Mutating a helical minibinder against RecX

The starting design is a 63-residue helical minibinder that lays its first helix across regulatory protein RecX from a Clostridia bacterium. None of these binders has been made or assayed, so every structure and binding effect is a prediction.

Target: MTELNKKALSYALTLLGRKRYAKNQLEQKLRNRGFPEEDVKAVILYCEERNYLNDGEFARFWIEDRIRFKPMGRRRLRSELLQQGIREEIINQVLDELLPEEQELLLAKNAVRAKLTKLQSQGVNQYKLFNFLLRRGFSPEIIRRSIYELGIDFSEVNQT

Starting binder: PVTDRDIWHLKNNLEQFLKILRDFLEEYAAGGKLSPEEQEMLENLIKVLEEYIERIEEVIRSQ

In silico complex, binder last:
Amino acid sequence: MTELNKKALSYALTLLGRKRYAKNQLEQKLRNRGFPEEDVKAVILYCEERNYLNDGEFARFWIEDRIRFKPMGRRRLRSELLQQGIREEIINQVLDELLPEEQELLLAKNAVRAKLTKLQSQGVNQYKLFNFLLRRGFSPEIIRRSIYELGIDFSEVNQT
Amino acid sequence: PVTDRDIWHLKNNLEQFLKILRDFLEEYAAGGKLSPEEQEMLENLIKVLEEYIERIEEVIRSQ
């Protein structure tokens, strides 16, 4: 393969100039446009070599976006990135970089504070708060630790 | 309406677009495919885009 398909490359670069893509997403876009598999592979390699396409950077962008605008725990972030086709090894590496235990704990504490403010007029109990944080992807250990460190005392209902 | 999240995405998308443009300018200039006038024009346009990204970043920081 000594000549790169210019139509396929132009399409790929137009997509990449508008937003970030995971490798498998861009491959699928190129296939759906009707390009032969050999041209798809060549364009993907071209984009990877120039770092226009990088699943680690895609995962970083995804996690940074969620930390900033929709805080959630590591378990949900992992699930979402797996759904986008990112390899688990890459996901774990980026999560360890951007959301280590103490940073996840800070997000959980902020989520607890925000939820309590929203729920105080509705009669919240410990189970409702706990299940909310589970759905947000925080581990039981992180949830319990966040509640304990914030000094929140609902009742003696759940003695571990 | 445009949200803070939309603005943050716009900045990140423009940064990637600019990376692609810089790479093409460097490659084409090195290959002698651009006149000196064309190279200067593209360099100035890239500089204007860099200034817009900086202004967007300032808006984000003020949030």

At one end of that helix, binder Arg5, Trp8, His9 and Asn12 cover a helical patch of the target around Phe61, Asp65 and Phe69. In the middle, binder Asn13 and Gln16 hydrogen-bond to the target around Arg18 to Arg20. Further along, binder Phe17, Ile20, Asp23 and Phe24 meet target Leu13, Leu16, Gly17 and Tyr52. Each mutant is compared with its parent, the best design up to that point.

1. Q16R, K19P and I20V change the middle of the first helix. Gln16 hydrogen-bonds to target Arg20 and the backbone of Leu16 and Lys19, binder Lys19 lies against target Asn51 and Tyr52, and Ile20 against target Leu16 and Tyr52. The mutant is a better predicted binder and becomes the parent. Arg16 keeps the backbone bonds despite sitting beside the like-charged target Arg20, Pro19 makes no lasting contact, and Val20 retains only Tyr52. Binder Asp23 gains a salt bridge to target Arg50, which may help, but no single mutation can be credited.

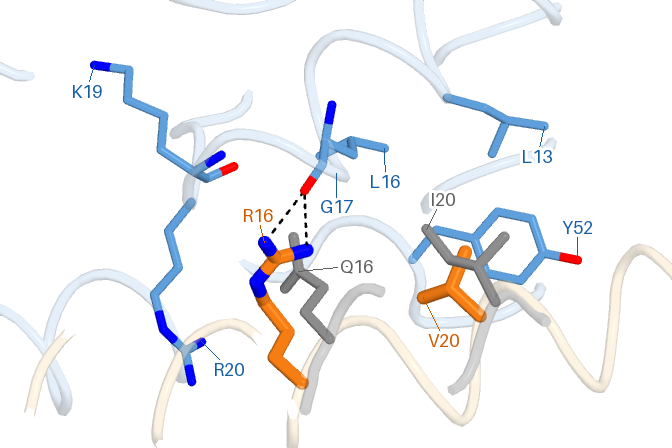
Q16R and I20V near target Leu16, Lys19, Arg20 and Tyr52, with old side chains in gray, new ones in orange and target residues in blue. These views use one predicted model apiece and draw its polar contacts as dashes; the description keeps to bonds found in a majority of the models.

2. N13Y, R16H and D23E replace three polar anchors: Asn13 bonds to the backbone of target Gly17, Arg16 to that of Leu16 and Lys19, and Asp23 to target Arg50 and Tyr52. The mutant ranks far lower and is dropped. It has no reliable placement on the target, so there are no new contacts to interpret.

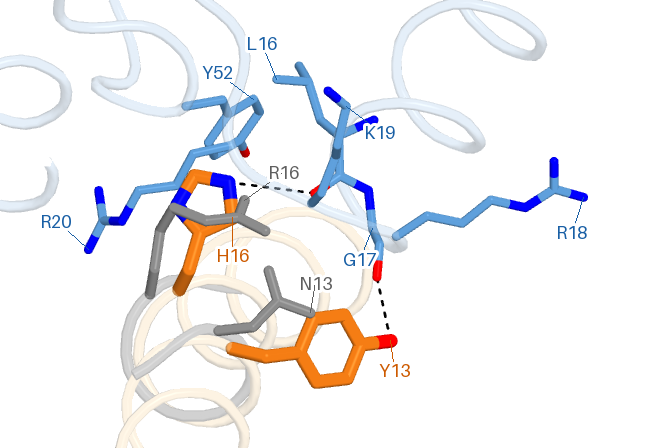
N13Y and R16H beside target residues Leu16 through Arg20.

3. R5Y and D23R alter two salt-bridging residues, Arg5 paired with target Asp65 and Asp23 with target Arg50. The pair is predicted to destabilize the complex severely, and the parent stays. Again the binder's position is uncertain. Tyrosine cannot supply a positive charge, and Arg23 would face another arginine, so the loss of both ion pairs is a plausible cause.

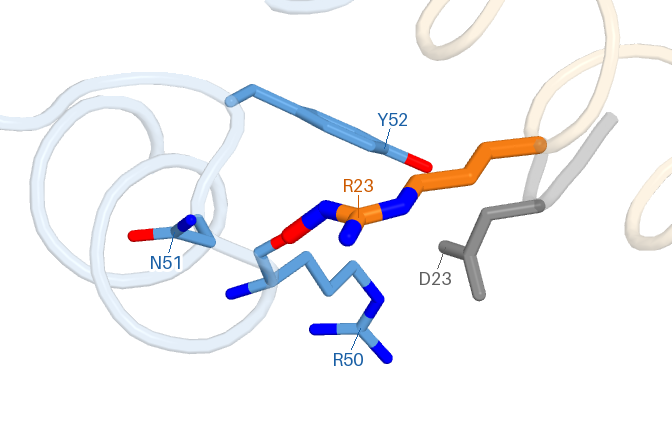
D23R with target Arg50, Asn51 and Tyr52.

4. F17Y and V20F enlarge Phe17, which rests on target Leu16 and Gly17, and Val20, which touches target Tyr52. The modelled interface deteriorates, so neither is kept. Tyr17 adds a hydrogen bond to the backbone of target Leu13 and Phe20 reaches Asn51, but binder Asp23 loses its hold on target Arg50 and Tyr52. The ring at position 20 may be crowding its neighbour out.

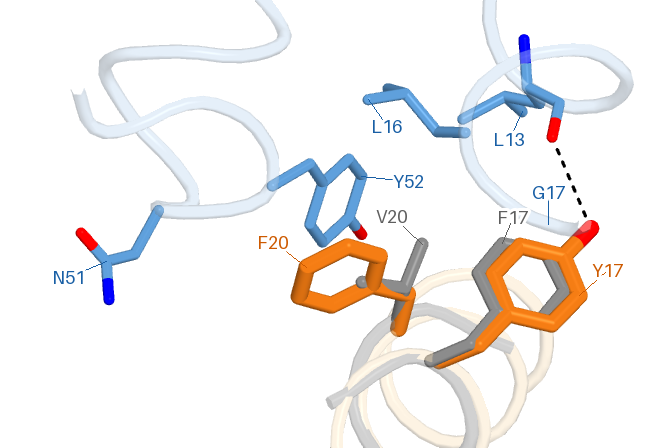
F17Y and V20F among target Leu13, Leu16, Gly17, Asn51 and Tyr52.

5. V20I restores the original isoleucine where valine touches target Tyr52. This is predicted to stabilize the complex and is carried forward. Ile20 has the same partner, while binder Phe17 now reaches target Leu13, and Asn13 gains contacts with target Lys19 and the Arg18 backbone. One extra carbon probably seats the helix better on this nonpolar surface.

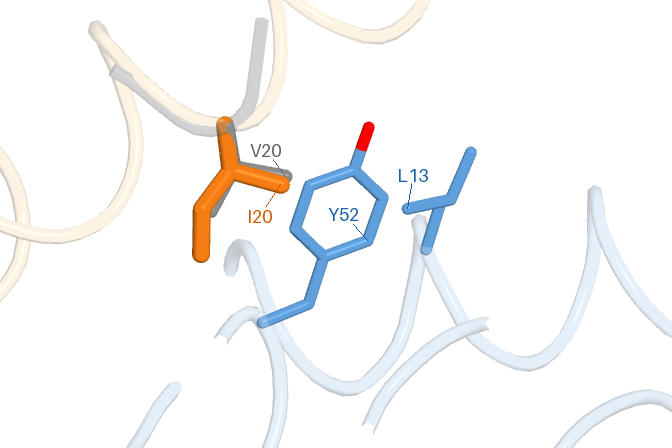
V20I with target Leu13 and Tyr52.

6. D4E, R16Q and Y28F span the first helix. Asp4 grazes target Phe69, Arg16 bonds to the backbone of target Leu16 and Lys19, and Tyr28 lies on target Leu9 and Tyr46. The result is a much poorer predicted binder and is set aside. Glu4 gains a salt bridge to target Arg68 and Gln16 keeps the backbone bonds, but Phe28 has no consistent partner, and binder Asn13 and Phe17 lose contacts. The added ion pair does not rescue the combination.

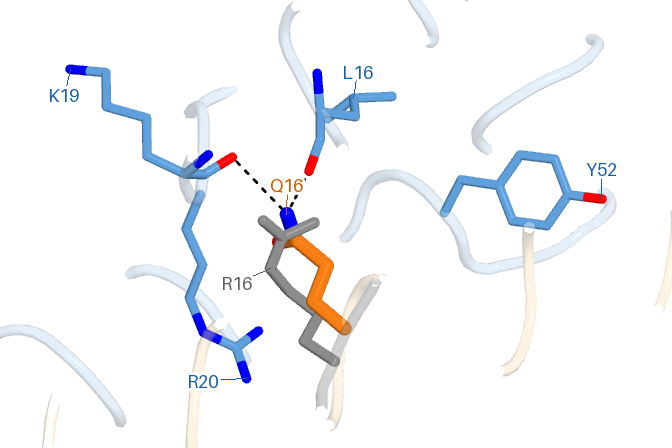
R16Q near target Leu16, Lys19, Arg20 and Tyr52.

7. Y28F alone removes the hydroxyl from the ring lying on target Leu9 and Tyr46. The ranking is essentially unchanged, and the parent is retained. Phe28 keeps both contacts here, suggesting that the hydroxyl is dispensable and that this mutation alone does not account for the previous drop.

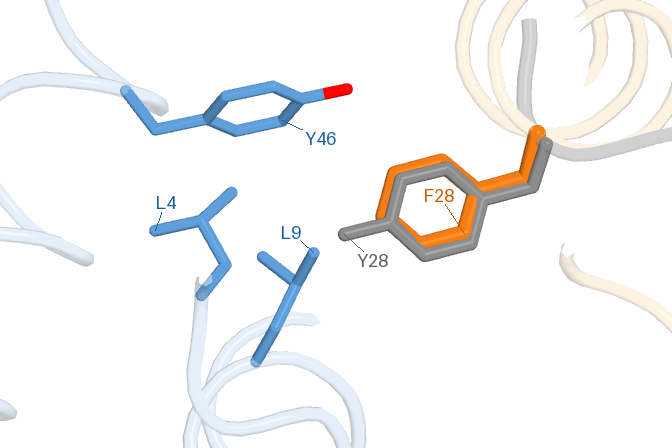
Y28F with target Leu4, Leu9 and Tyr46.

8. R16Q alone shortens and neutralizes the side chain that lies along target Arg20 and bonds to the backbone of Leu16 and Lys19. The modelled interface deteriorates sharply, and the mutant is discarded. Gln16 preserves those contacts and removes the apparent charge repulsion, so local chemistry does not explain the result. Two turns away, binder Trp8 loses target Phe61, Glu64 and Asp65, which suggests that the helix has shifted.

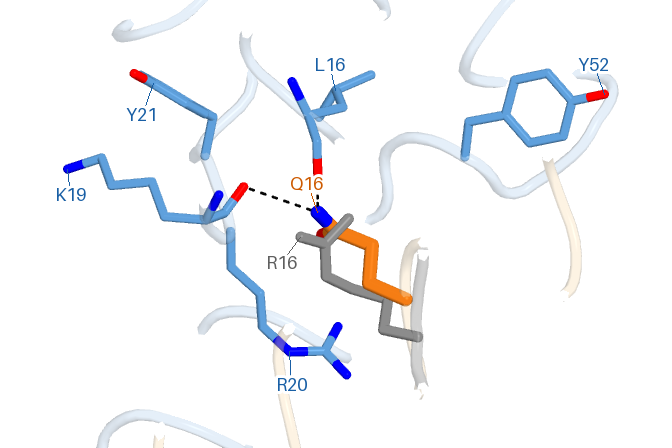
R16Q with target Leu16, Lys19, Arg20, Tyr21 and Tyr52.

9. R16Q and I46L combine the same replacement of Arg16, beside target Arg20, with a mutation in the second helix, where Ile46 has no regular target contact. The mutant ranks higher and becomes the parent. Gln16 now hydrogen-bonds to target Arg20 and the backbone of Tyr52, and binder Ile20 spreads onto target Leu13 and Leu16. Leu46 makes no regular contact either, yet it is the only difference from mutant 8. It may act indirectly through the packing of the binder's helices, since leucine suits a helix better than β-branched isoleucine.

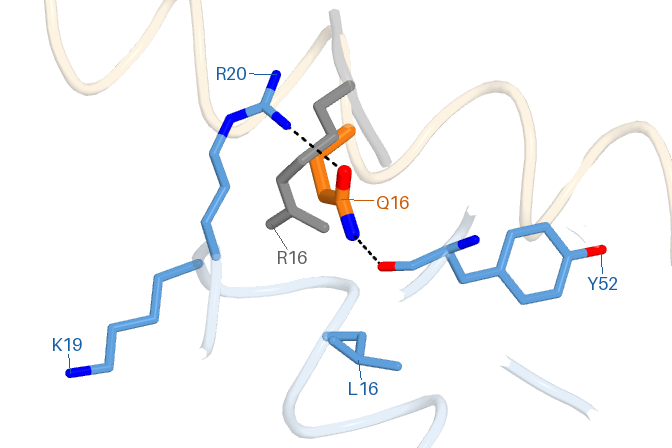
R16Q beside target Leu16, Lys19, Arg20 and Tyr52.

10. R5K, I20E and D23E affect Arg5 at target Asp65 and Phe69, Ile20 at target Leu13, Leu16 and Tyr52, and Asp23 at target Tyr52. This is a poorer predicted binder, and the parent stands. Lys5 stays on Phe69 but loses the salt bridge, Glu20 loses Leu16, and Glu23 keeps the hydrogen bond to Tyr52. The missing ion pair and a carboxylate on a nonpolar patch are both plausible costs.

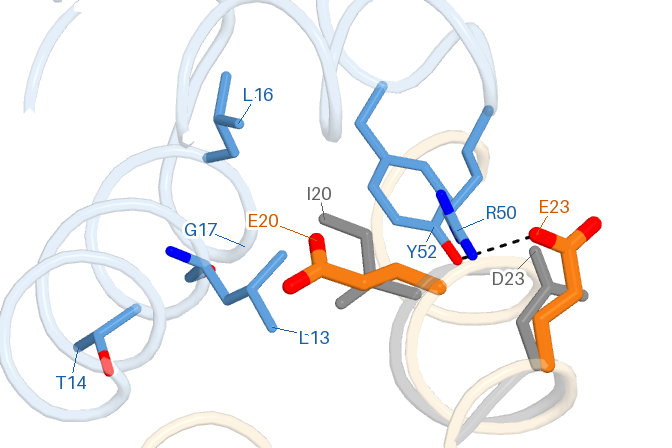
I20E and D23E near target Leu13, Leu16, Arg50 and Tyr52.

11. F17L, M41K and Y52F involve both helices. Phe17 covers target Gly17, binder Tyr52 hydrogen-bonds to that glycine's backbone, and Met41 rests on target Leu9 and Ser10. Together they are predicted to destabilize the complex greatly and are not kept. Leu17 only brushes Gly17, while Lys41 and Phe52 lose steady contact with the target. Glycine leaves room for a broad ring that leucine may not fill, and phenylalanine has no hydroxyl to donate, though these effects cannot be separated.

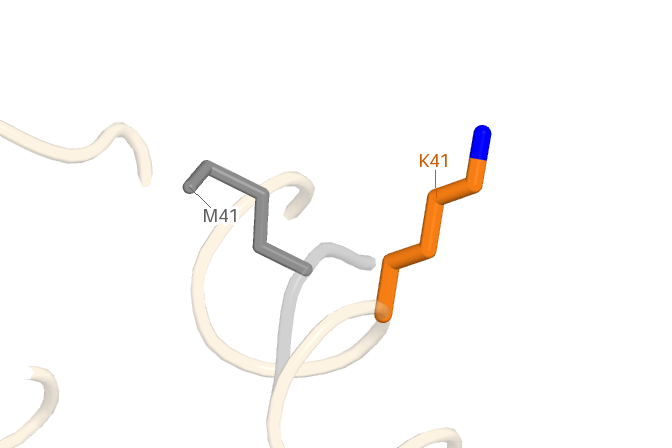
M41K, with the old binder overlaid on the new pose and no target residue near enough to be drawn.

12. W8Y puts a smaller ring where Trp8 spans target Phe61, Glu64, Asp65, Arg68 and Phe69. Predicted binding holds about level, so Trp8 stays. Tyr8 keeps all those partners except Glu64, and either aromatic appears broad enough for this patch.

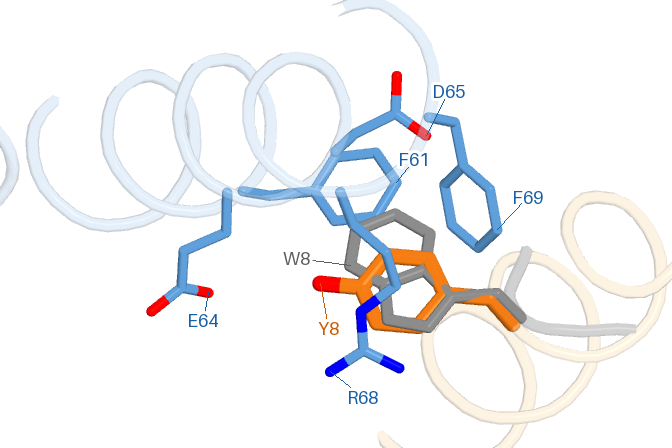
W8Y against target Phe61, Glu64, Asp65, Arg68 and Phe69.

13. E51L replaces a glutamate in the second helix that forms a salt bridge with target Arg18. The mutant ranks alongside the parent and does not replace it. Leu51 lies against the same arginine, and binder Glu27 gains a hydrogen bond to target Tyr46. Either the ion pair contributes little or these contacts compensate.

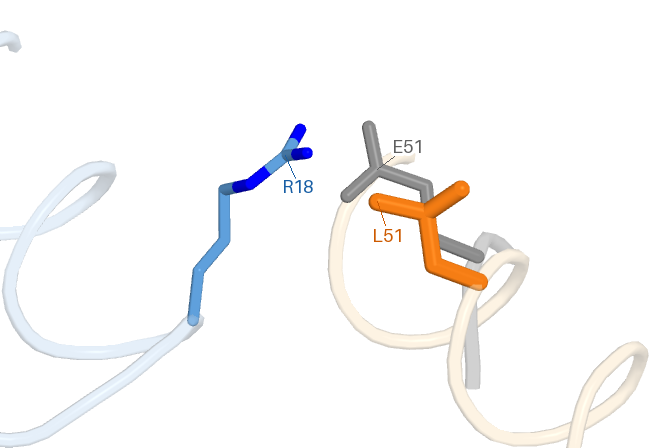
E51L beside target Arg18.

14. D4R and Y52H change Asp4, in glancing contact with target Phe69, and binder Tyr52, bonded to the backbone of target Gly17. The modelled interface is about as good as before, and the parent remains. Arg4 settles on Phe69 despite the nearby positive charge of target Arg68. His52 keeps the backbone bond, suggesting that another donor can stand in for tyrosine.

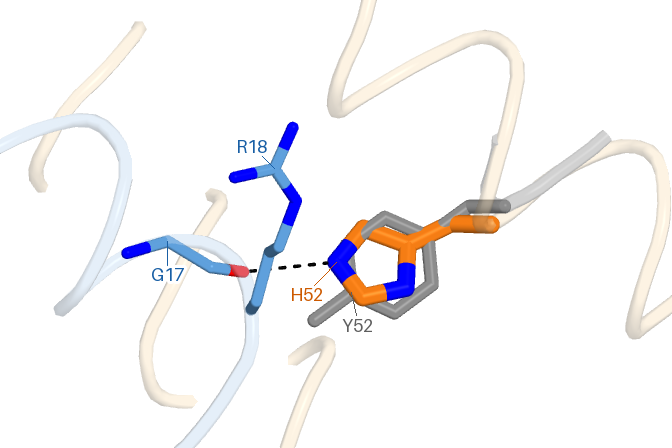
Y52H with target Gly17 and Arg18.

15. W8Y, N12Y and V48A alter Trp8 on the target patch from Phe61 to Phe69, Asn12 on target Phe61, and Val48 on target Thr14, Gly17 and Arg18. The mutant ranks much lower and is dropped. Tyr8 adds a hydrogen bond to target Glu64, and Tyr12 bonds to Arg20 and the Glu57 backbone, but Ala48 scarcely reaches the target and binder Gln16 trades its bonds for others. Since W8Y alone is neutral, bulk at 12 or lost packing at 48 is the likelier cause.

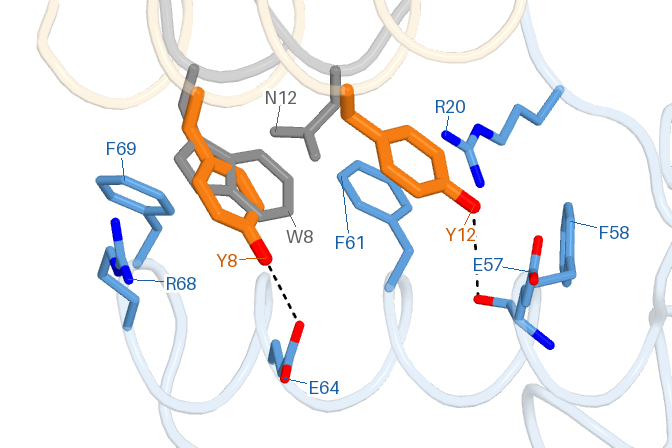
W8Y and N12Y near target Arg20, Glu57, Phe61, Glu64 and Phe69.

16. R5M, Q16F and Y52L make three polar contacts nonpolar: Arg5 with target Asp65, Gln16 with target Arg20 and the Tyr52 backbone, and binder Tyr52 with the target Gly17 backbone. The result is a far poorer predicted binder and is discarded. Met5 still touches target Phe69 and Phe16 lies on Lys19 and Arg20, while Leu52 has no stable partner. Nonpolar packing apparently cannot make up for the lost polar bonds.

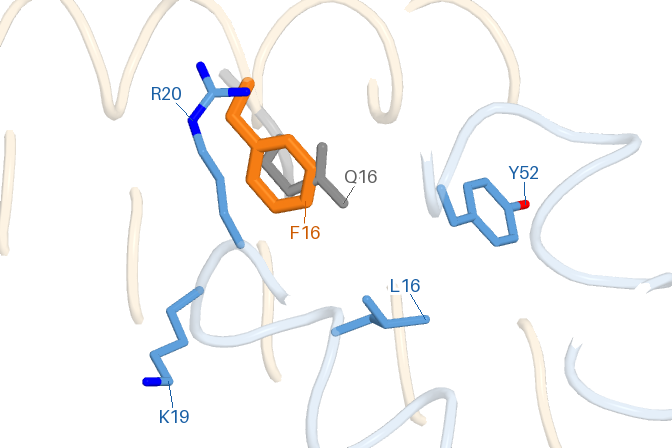
Q16F with target Leu16, Lys19, Arg20 and Tyr52.

The best design overall is mutant 9: PVTDRDIWHLKNNLEQFLPILRDFLEEYAAGGKLSPEEQEMLENLLKVLEEYIERIEEVIRSQ

It ranks far higher than the start and has a confidently modelled interface involving both helices. Only K19P and I46L distinguish the two sequences, and neither new residue makes steady target contact, so the gain is probably indirect. Proline usually disturbs a helix, and this one should not be taken as a general recipe.

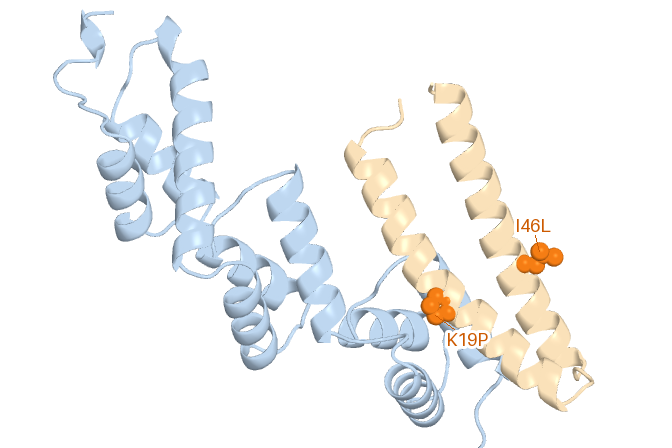
The final complex, with the target in pale blue, the binder in pale orange and side chains that differ from the start as orange spheres.

For this target, the predictions favor an aromatic at binder position 8 over target Phe61 and Phe69, with Arg5 and His9 engaging target Asp65. Opposite the target's Arg18 to Arg20 loop they favor hydrogen-bonding side chains: Asn13, and arginine or glutamine at 16, depending on the residue at 46. Isoleucine is preferred at 20, against target Leu13, Leu16 and Tyr52, with Phe17 over target Gly17 and Asp23 bonding to target Tyr52.

On the second helix, the favored pattern has Met41, Leu45 and Val48 along the target helix from Leu9 to Arg18, Leu46 in support, and a donor at 52 for the target Gly17 backbone. Positions 4, 28 and 51 appear more tolerant. The changes to avoid, mostly on the evidence of combined mutations, are losing Arg5, reversing the charge at 23, putting charge at 20 or 41, adding large rings at 12, 13, 16 or 20, shrinking 17 or 48, and removing the donor at 52.